Client: The target is a bacterial ferrous iron transporter FeoA-like domain-containing protein, possibly just one domain of it: MTVLGVTIGKAEEHASEPAEACLSDWRRDCDAIVLELPGGDQLSARLRELGILPGTLIRVLRTGAHLVVQTGDTRLALRREDCDGVRVGAVPAVI

The starting design is a 93-residue minibinder: PNPGGILPVFQGKILSEKEIEETVSYFANNVREAIRKDSEDGAEDFGEVLRVFFEKDRKLLEKLAERTVEKVRRESTEPNAERLLEIFEKQFQ

Predicted complex (target, then binder):
Amino acid sequence: MTVLGVTIGKAEEHASEPAEACLSDWRRDCDAIVLELPGGDQLSARLRELGILPGTLIRVLRTGAHLVVQTGDTRLALRREDCDGVRVGAVPAVI
Amino acid sequence: PNPGGILPVFQGKILSEKEIEETVSYFANNVREAIRKDSEDGAEDFGEVLRVFFEKDRKLLEKLAERTVEKVRRESTEPNAERLLEIFEKQFQ
Repeated sequence: MTVLGVTIGKAEEHASEPAEACLSDWRRDCDAIVLELPGGDQLSARLRELGILPGTLIRVLRTGAHLVVQTGDTRLALRREDCDGVRVGAVPAVI
Repeated sequence: PNPGGILPVFQGKILSEKEIEETVSYFANNVREAIRKDSEDGAEDFGEVLRVFFEKDRKLLEKLAERTVEKVRRESTEPNAERLLEIFEKQFQ
């Protein structure tokens, strides 16, 4: 058992969270930490302008052909295919 | 990549008329595409997106919805437009 670990066996899955996934596959009403944006892309630059950076906490409010995500005071509607290049991970557990 | 495919709204911000028109155009374009494809799921999709996006500001939601519906009616000649608009509107009533 680690102090920062979130998994103690497989007894109680917290939404079956993968450690890392594409944003397009993240679950509705779940928080995630942004890990990586597509490099050198106008989309990536736009996301950074809107406050989406590695380390940013986001919440997926809606899934489907378009995602709605929230970060702080901003909500974004994104096409699913634009989210494929965004890597996210589970929010670290708090001790 | 299509940078114009992102619709950002800062919560609690008073939207300018330009921002309102951009938002209306975003939803109208997508509802028109659902009409063109005869896609009830698409109309439902964007009705839900509008609702989730503006759920905390009912007056703004209603203004955007009204202008979106008006724009779609003005721009669409398809016979299924009224049916798909009804599905769109149902998501936030």

Where do they meet?

Consultant: A short binder strand pairs with the target strand carrying Arg75 and Ala77, and the loop before it covers the target's Leu43, Arg46, Leu47 and Leu78. The binder's second helix lies across the target's sheet, around Leu61, Arg62, His66 and Val68. All structures and outcomes are computed rather than measured, with each effect judged by a prediction model's score for the interface.

Client: The first trial is Glu48Arg, in the binder's second helix. The glutamate rests against the target's Arg62 and forms a salt bridge with it. What happens?

Consultant: The variant ranks far worse than the start, and the model cannot place it reliably. Reversing the charge probably turns attraction to Arg62 into repulsion. The start remains the working design, which changes only when a mutation outranks it.

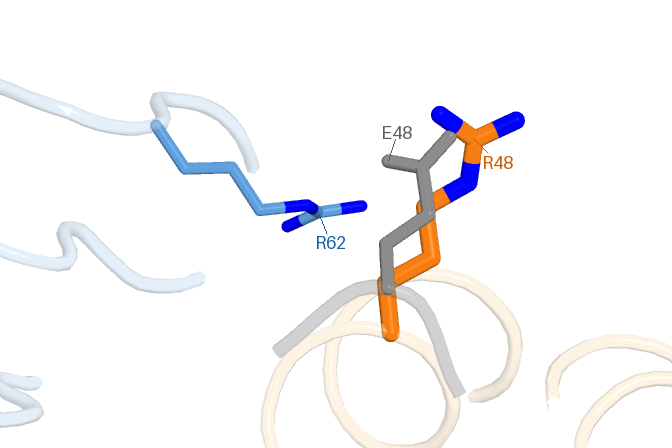
Glu48Arg is shown beside the target's Arg62, with the old side chain gray, the new one orange and the target residue blue. Only one of the repeated predictions is pictured each time, with dashes for its possible hydrogen bonds; some don't hold up in repeat predictions, and the text doesn't count them.

Client: What about Phe53Lys? In the same helix, the ring touches the target's Val68, Arg75, Leu76 and Ala77.

Consultant: It is predicted to be very damaging, and no dependable binding arrangement emerges. Lysine would bring a positive charge onto a largely nonpolar patch beside Arg75, which is likely costly.

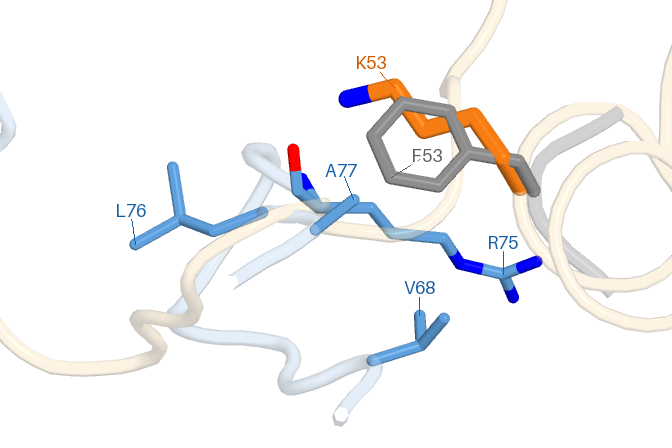
Phe53Lys is laid onto the earlier pose, with the target's Val68, Arg75, Leu76 and Ala77.

Client: Val49, also in that helix, sits against the target's Arg62 and Val68. How does Val49Trp fare?

Consultant: The modelled interaction gets much weaker, and the binder's placement becomes uncertain. A space that suits valine may be too tight for tryptophan's double ring.

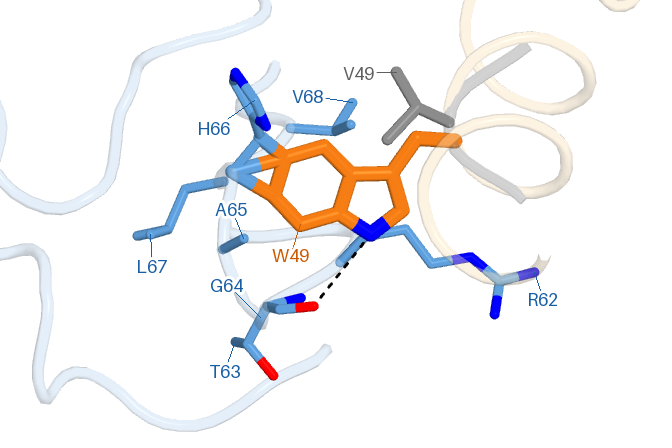
Val49Trp appears with the target stretch from Arg62 to Val68.

Client: Earlier in the helix, Asp45 makes a salt bridge to the target's Arg62 and a hydrogen bond to its His66. What does Asp45Ile do?

Consultant: It is far inferior by the score, with no trustworthy pose to inspect. Isoleucine's hydrocarbon side chain can make neither polar interaction, which plausibly explains the drop.

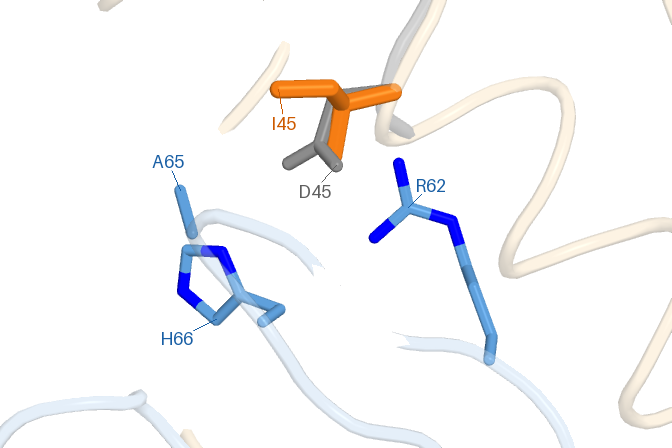
Asp45Ile is overlaid on the earlier pose near the target's Arg62, Ala65 and His66.

Client: And Asp45Asn, replacing that same partner of Arg62 and His66 with an amide?

Consultant: That ranks worse, and the pose is again unresolved. Asparagine has a similar shape and can form hydrogen bonds, so the result suggests that the negative charge itself matters.

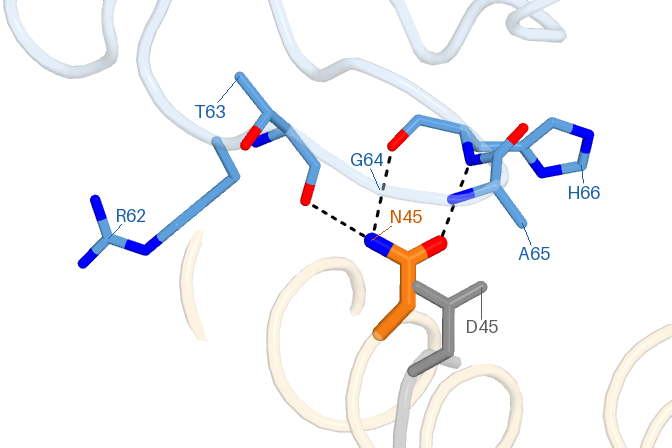
Asp45Asn is drawn with target residues Arg62 through His66.

Client: In the binder's strand, Leu7 shares a backbone hydrogen bond with the target's Ala77. What comes of Leu7Phe?

Consultant: The modelled interaction gets stronger, and Phe7 joins the working design. It makes the same backbone bond, so the contacts do not explain the gain. Phenylalanine might favor the extended shape needed for strand pairing.

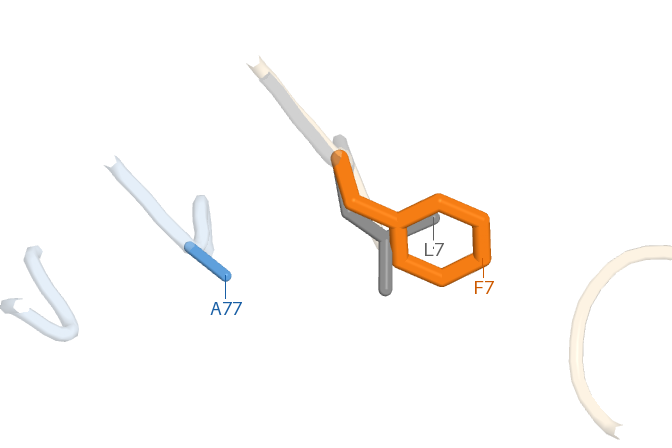
Leu7Phe is shown next to the target's Ala77.

Client: Tyr26, in the binder's first helix, only grazes the target's His66 and Ala77. How does Tyr26Leu compare?

Consultant: It ranks far worse, and the model finds no convincing way to seat the binder. Such light contact hardly accounts for that. Perhaps the tyrosine supports the binder's own fold, holding its binding surfaces in position.

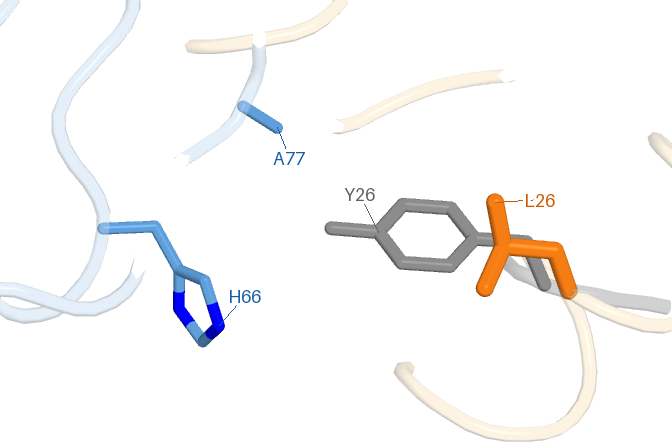
Tyr26Leu is superimposed on the earlier pose beside the target's His66 and Ala77.

Client: Back in the strand, Phe7 has that backbone bond to the target's Ala77. What about Phe7Ser?

Consultant: Serine is inferior by the score, so Phe7 stays. Ser7 keeps the bond, touches Ala77 and adds a hydrogen bond to its backbone, but the neighbors rearrange. The binder's Val9 loses its backbone bond to the target's Arg75 and replaces Pro8 against the target's Leu50. The target's Thr74 loses contact with the binder's Phe10 and instead touches and hydrogen-bonds to Gln11. A small, flexible residue may hold the strand less well, outweighing the local additions.

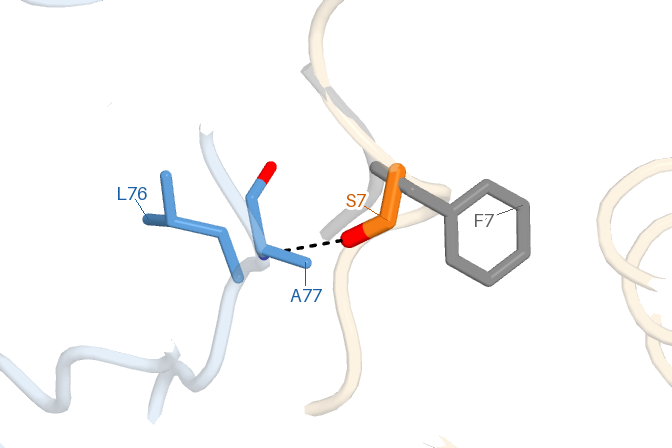
Phe7Ser appears with the target's Leu76 and Ala77.

Client: In the working design, Asp45 leans on the target's Arg62, pairs with its charge and hydrogen-bonds to His66. What is the result of Asp45Tyr?

Consultant: The mutation is predicted to be severely damaging and leaves the pose in doubt. Tyrosine, isoleucine and asparagine all lack aspartate's charge, the likeliest common cause, and bulk may add to the penalty here.

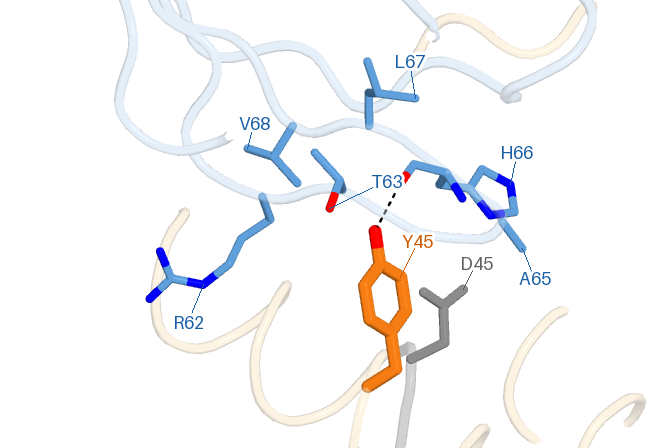
Asp45Tyr is shown among target residues including Arg62, His66 and Val68.

Client: Pro1, at the tip of the binder's opening loop, has no lasting contact with the target. Does Pro1Arg change anything?

Consultant: It ranks about the same and is not carried forward. Arginine finds no consistent partner either, which probably explains the indifference.

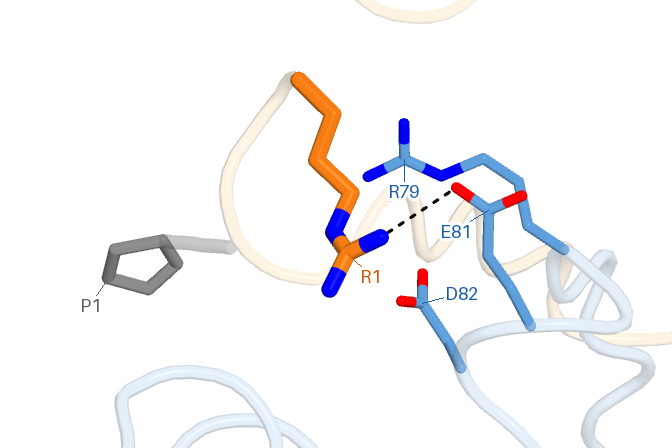
Pro1Arg is shown with the old binder laid onto the new pose, alongside the target's Arg79, Glu81 and Asp82.

Client: Further along that loop, Ile6 nestles among the target's Leu43, Arg46, Leu47 and Leu78. How does Ile6Arg do?

Consultant: The modelled interaction gets weaker. Arg6 makes no stable contact, and the binder shifts. Its Phe7 moves onto the target's Leu43, Arg46 and Leu50, its Pro8 leaves Leu50, and the backbone bonds to the target's Ala77 and Arg75 disappear. The greasy patch seems to reject the charge, and the ring moving in may pull the strand out of alignment.

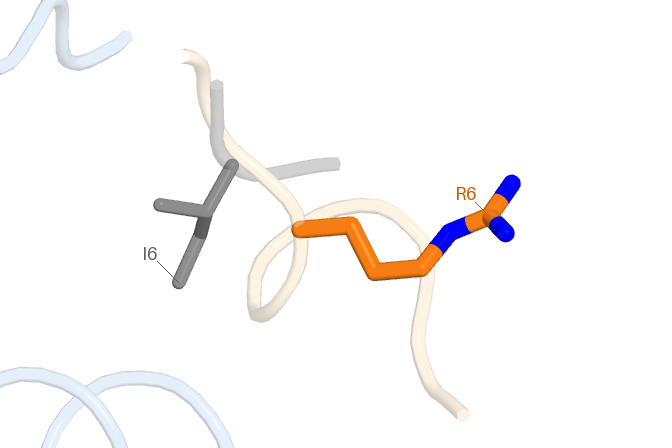
Ile6Arg is shown with the old binder laid onto the new pose and no target residue near enough to draw.

Client: What about Glu48Val, at the helix position that both lies against the target's Arg62 and forms a salt bridge to it?

Consultant: It ranks worse. Valine still touches Arg62, but the salt bridge is gone, and the binder's Ile6 loses contact with the target's Arg46. Together with Glu48Arg, this suggests that removing the negative charge hurts and reversing it hurts more.

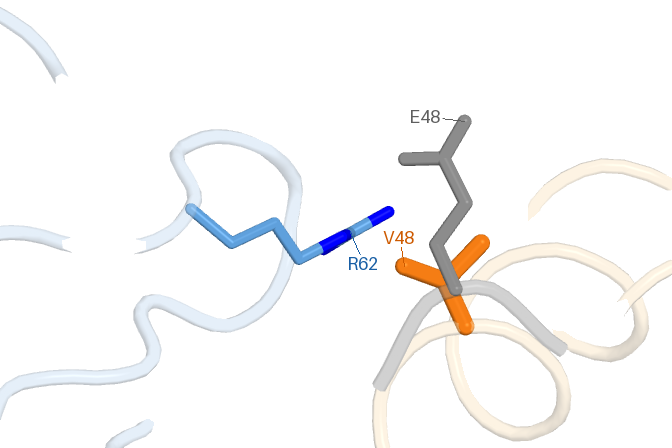
Glu48Val is drawn beside the target's Arg62.

Client: Phe10, in the binder's strand, rests on the target's Thr74. What happens with Phe10Lys?

Consultant: It is far superior by the score, so the working design now carries Lys10 as well as Phe7. The lysine forms a salt bridge with Asp73 in a target loop. An opposite charge probably suits this polar spot better than an aromatic ring does.

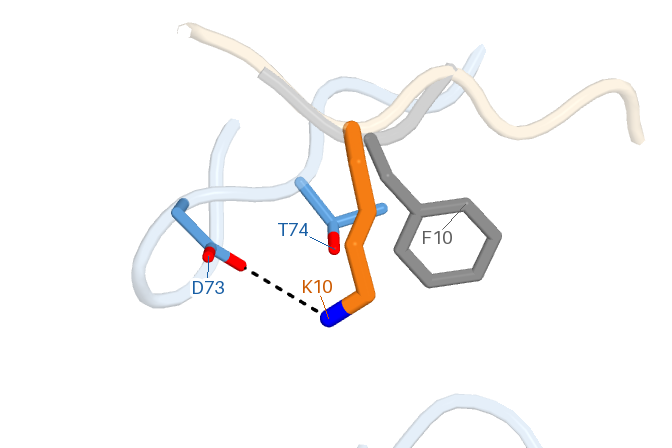
Phe10Lys appears with the target's Asp73 and Thr74.

Client: In the second helix, Val52 touches the target's Leu61, Arg62 and Val68, and its backbone hydrogen-bonds to Arg75. How does Val52Phe rank?

Consultant: Worse, so valine stays. Phenylalanine keeps those partners, but the binder's Val49 loses contact with the target's Arg62. The larger side chain may prop the helix slightly away from the sheet.

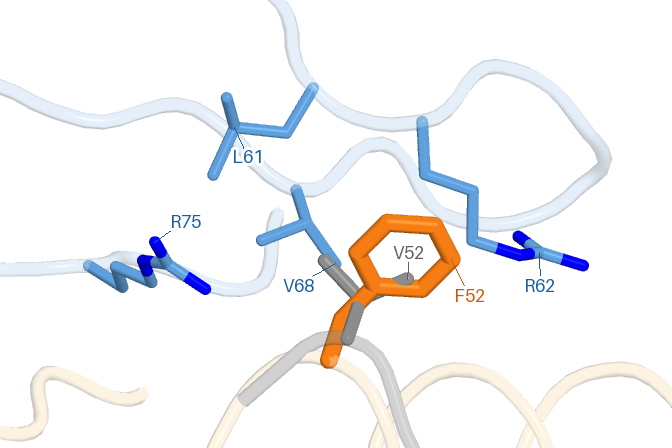
Val52Phe is shown with the target's Leu61, Arg62, Val68 and Arg75.

Client: Its neighbor Phe53 covers the target's Val68, Arg75, Leu76 and Ala77. What does Phe53Leu do?

Consultant: It is predicted to be advantageous and enters the working design. Leucine gives up Val68 but keeps the rest. The binder's Glu55 now lies against the target's Arg75, and its Lys56 comes close to that arginine despite their like charges. A smaller side chain that stays nonpolar, unlike the earlier lysine at 53, may let the end of the helix settle closer.

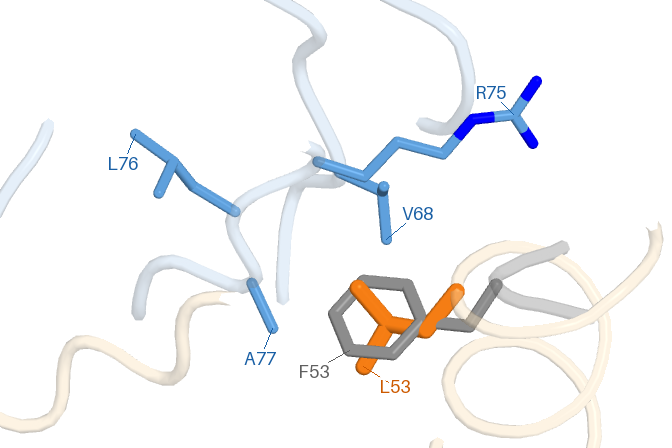
Phe53Leu is drawn with the target's Val68, Arg75, Leu76 and Ala77.

Client: Phe46, in the same helix, sits against the target's His66. What about Phe46Trp?

Consultant: It is predicted to be tolerated, with essentially no change in rank, and Phe46 is retained. Tryptophan also rests on His66, so either aromatic side chain appears to serve.

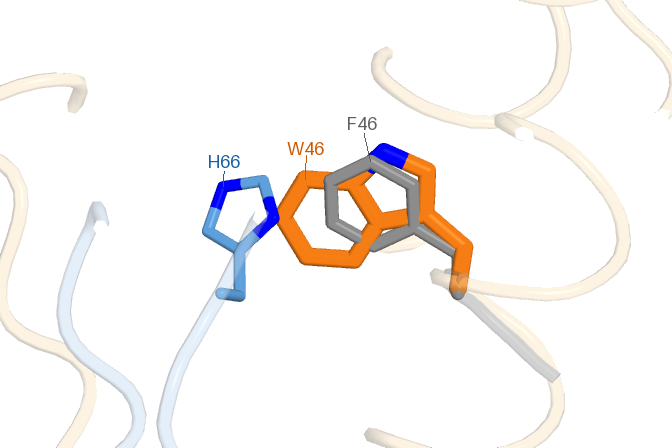
Phe46Trp appears beside the target's His66.

Client: Which design ranks best overall?

Consultant: The one combining Leu7Phe, Phe10Lys and Phe53Leu. It ranks far better than the start, and its interface is predicted with confidence. Its sequence is: PNPGGIFPVKQGKILSEKEIEETVSYFANNVREAIRKDSEDGAEDFGEVLRVLFEKDRKLLEKLAERTVEKVRRESTEPNAERLLEIFEKQFQ

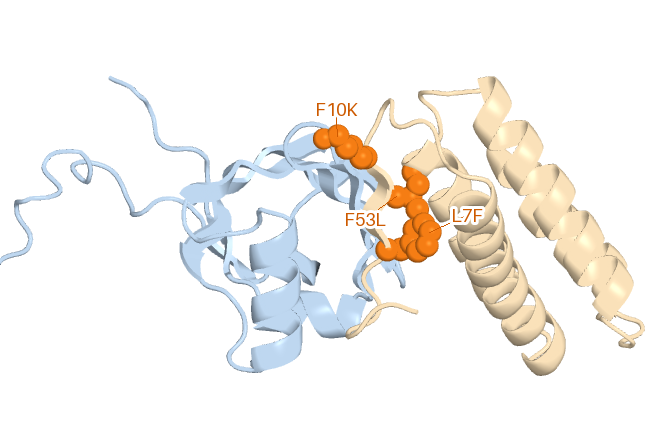
The whole final complex shows the target in pale blue and the binder in pale orange, with Phe7, Lys10 and Leu53 as orange spheres.

Client: So what does this target want from a binder?

Consultant: The predictions favor a strand and adjoining loop whose backbone, at binder positions 7, 9 and 11, pairs with the target's Ala77, Arg75 and Asp73. Phenylalanine ranks above leucine or serine at 7. On either side, they favor a nonpolar Ile6 in the target's leucine-rich patch and a positive Lys10 facing its Asp73.

Along the binder's second helix, they favor acidic Asp45 and Glu48 around the target's Arg62, an aromatic residue at 46 against its His66, and modestly sized nonpolar Val49, Val52 and Leu53 on its sheet. The binder's Glu55 also pairs with the target's Arg75, though no trial tests it.

The predictions argue against removing either negative charge at 45 or 48, putting large rings at 49 or 52, placing positive charge at 6 or 53, and trading Tyr26 for leucine, however slight its contact with the target looks.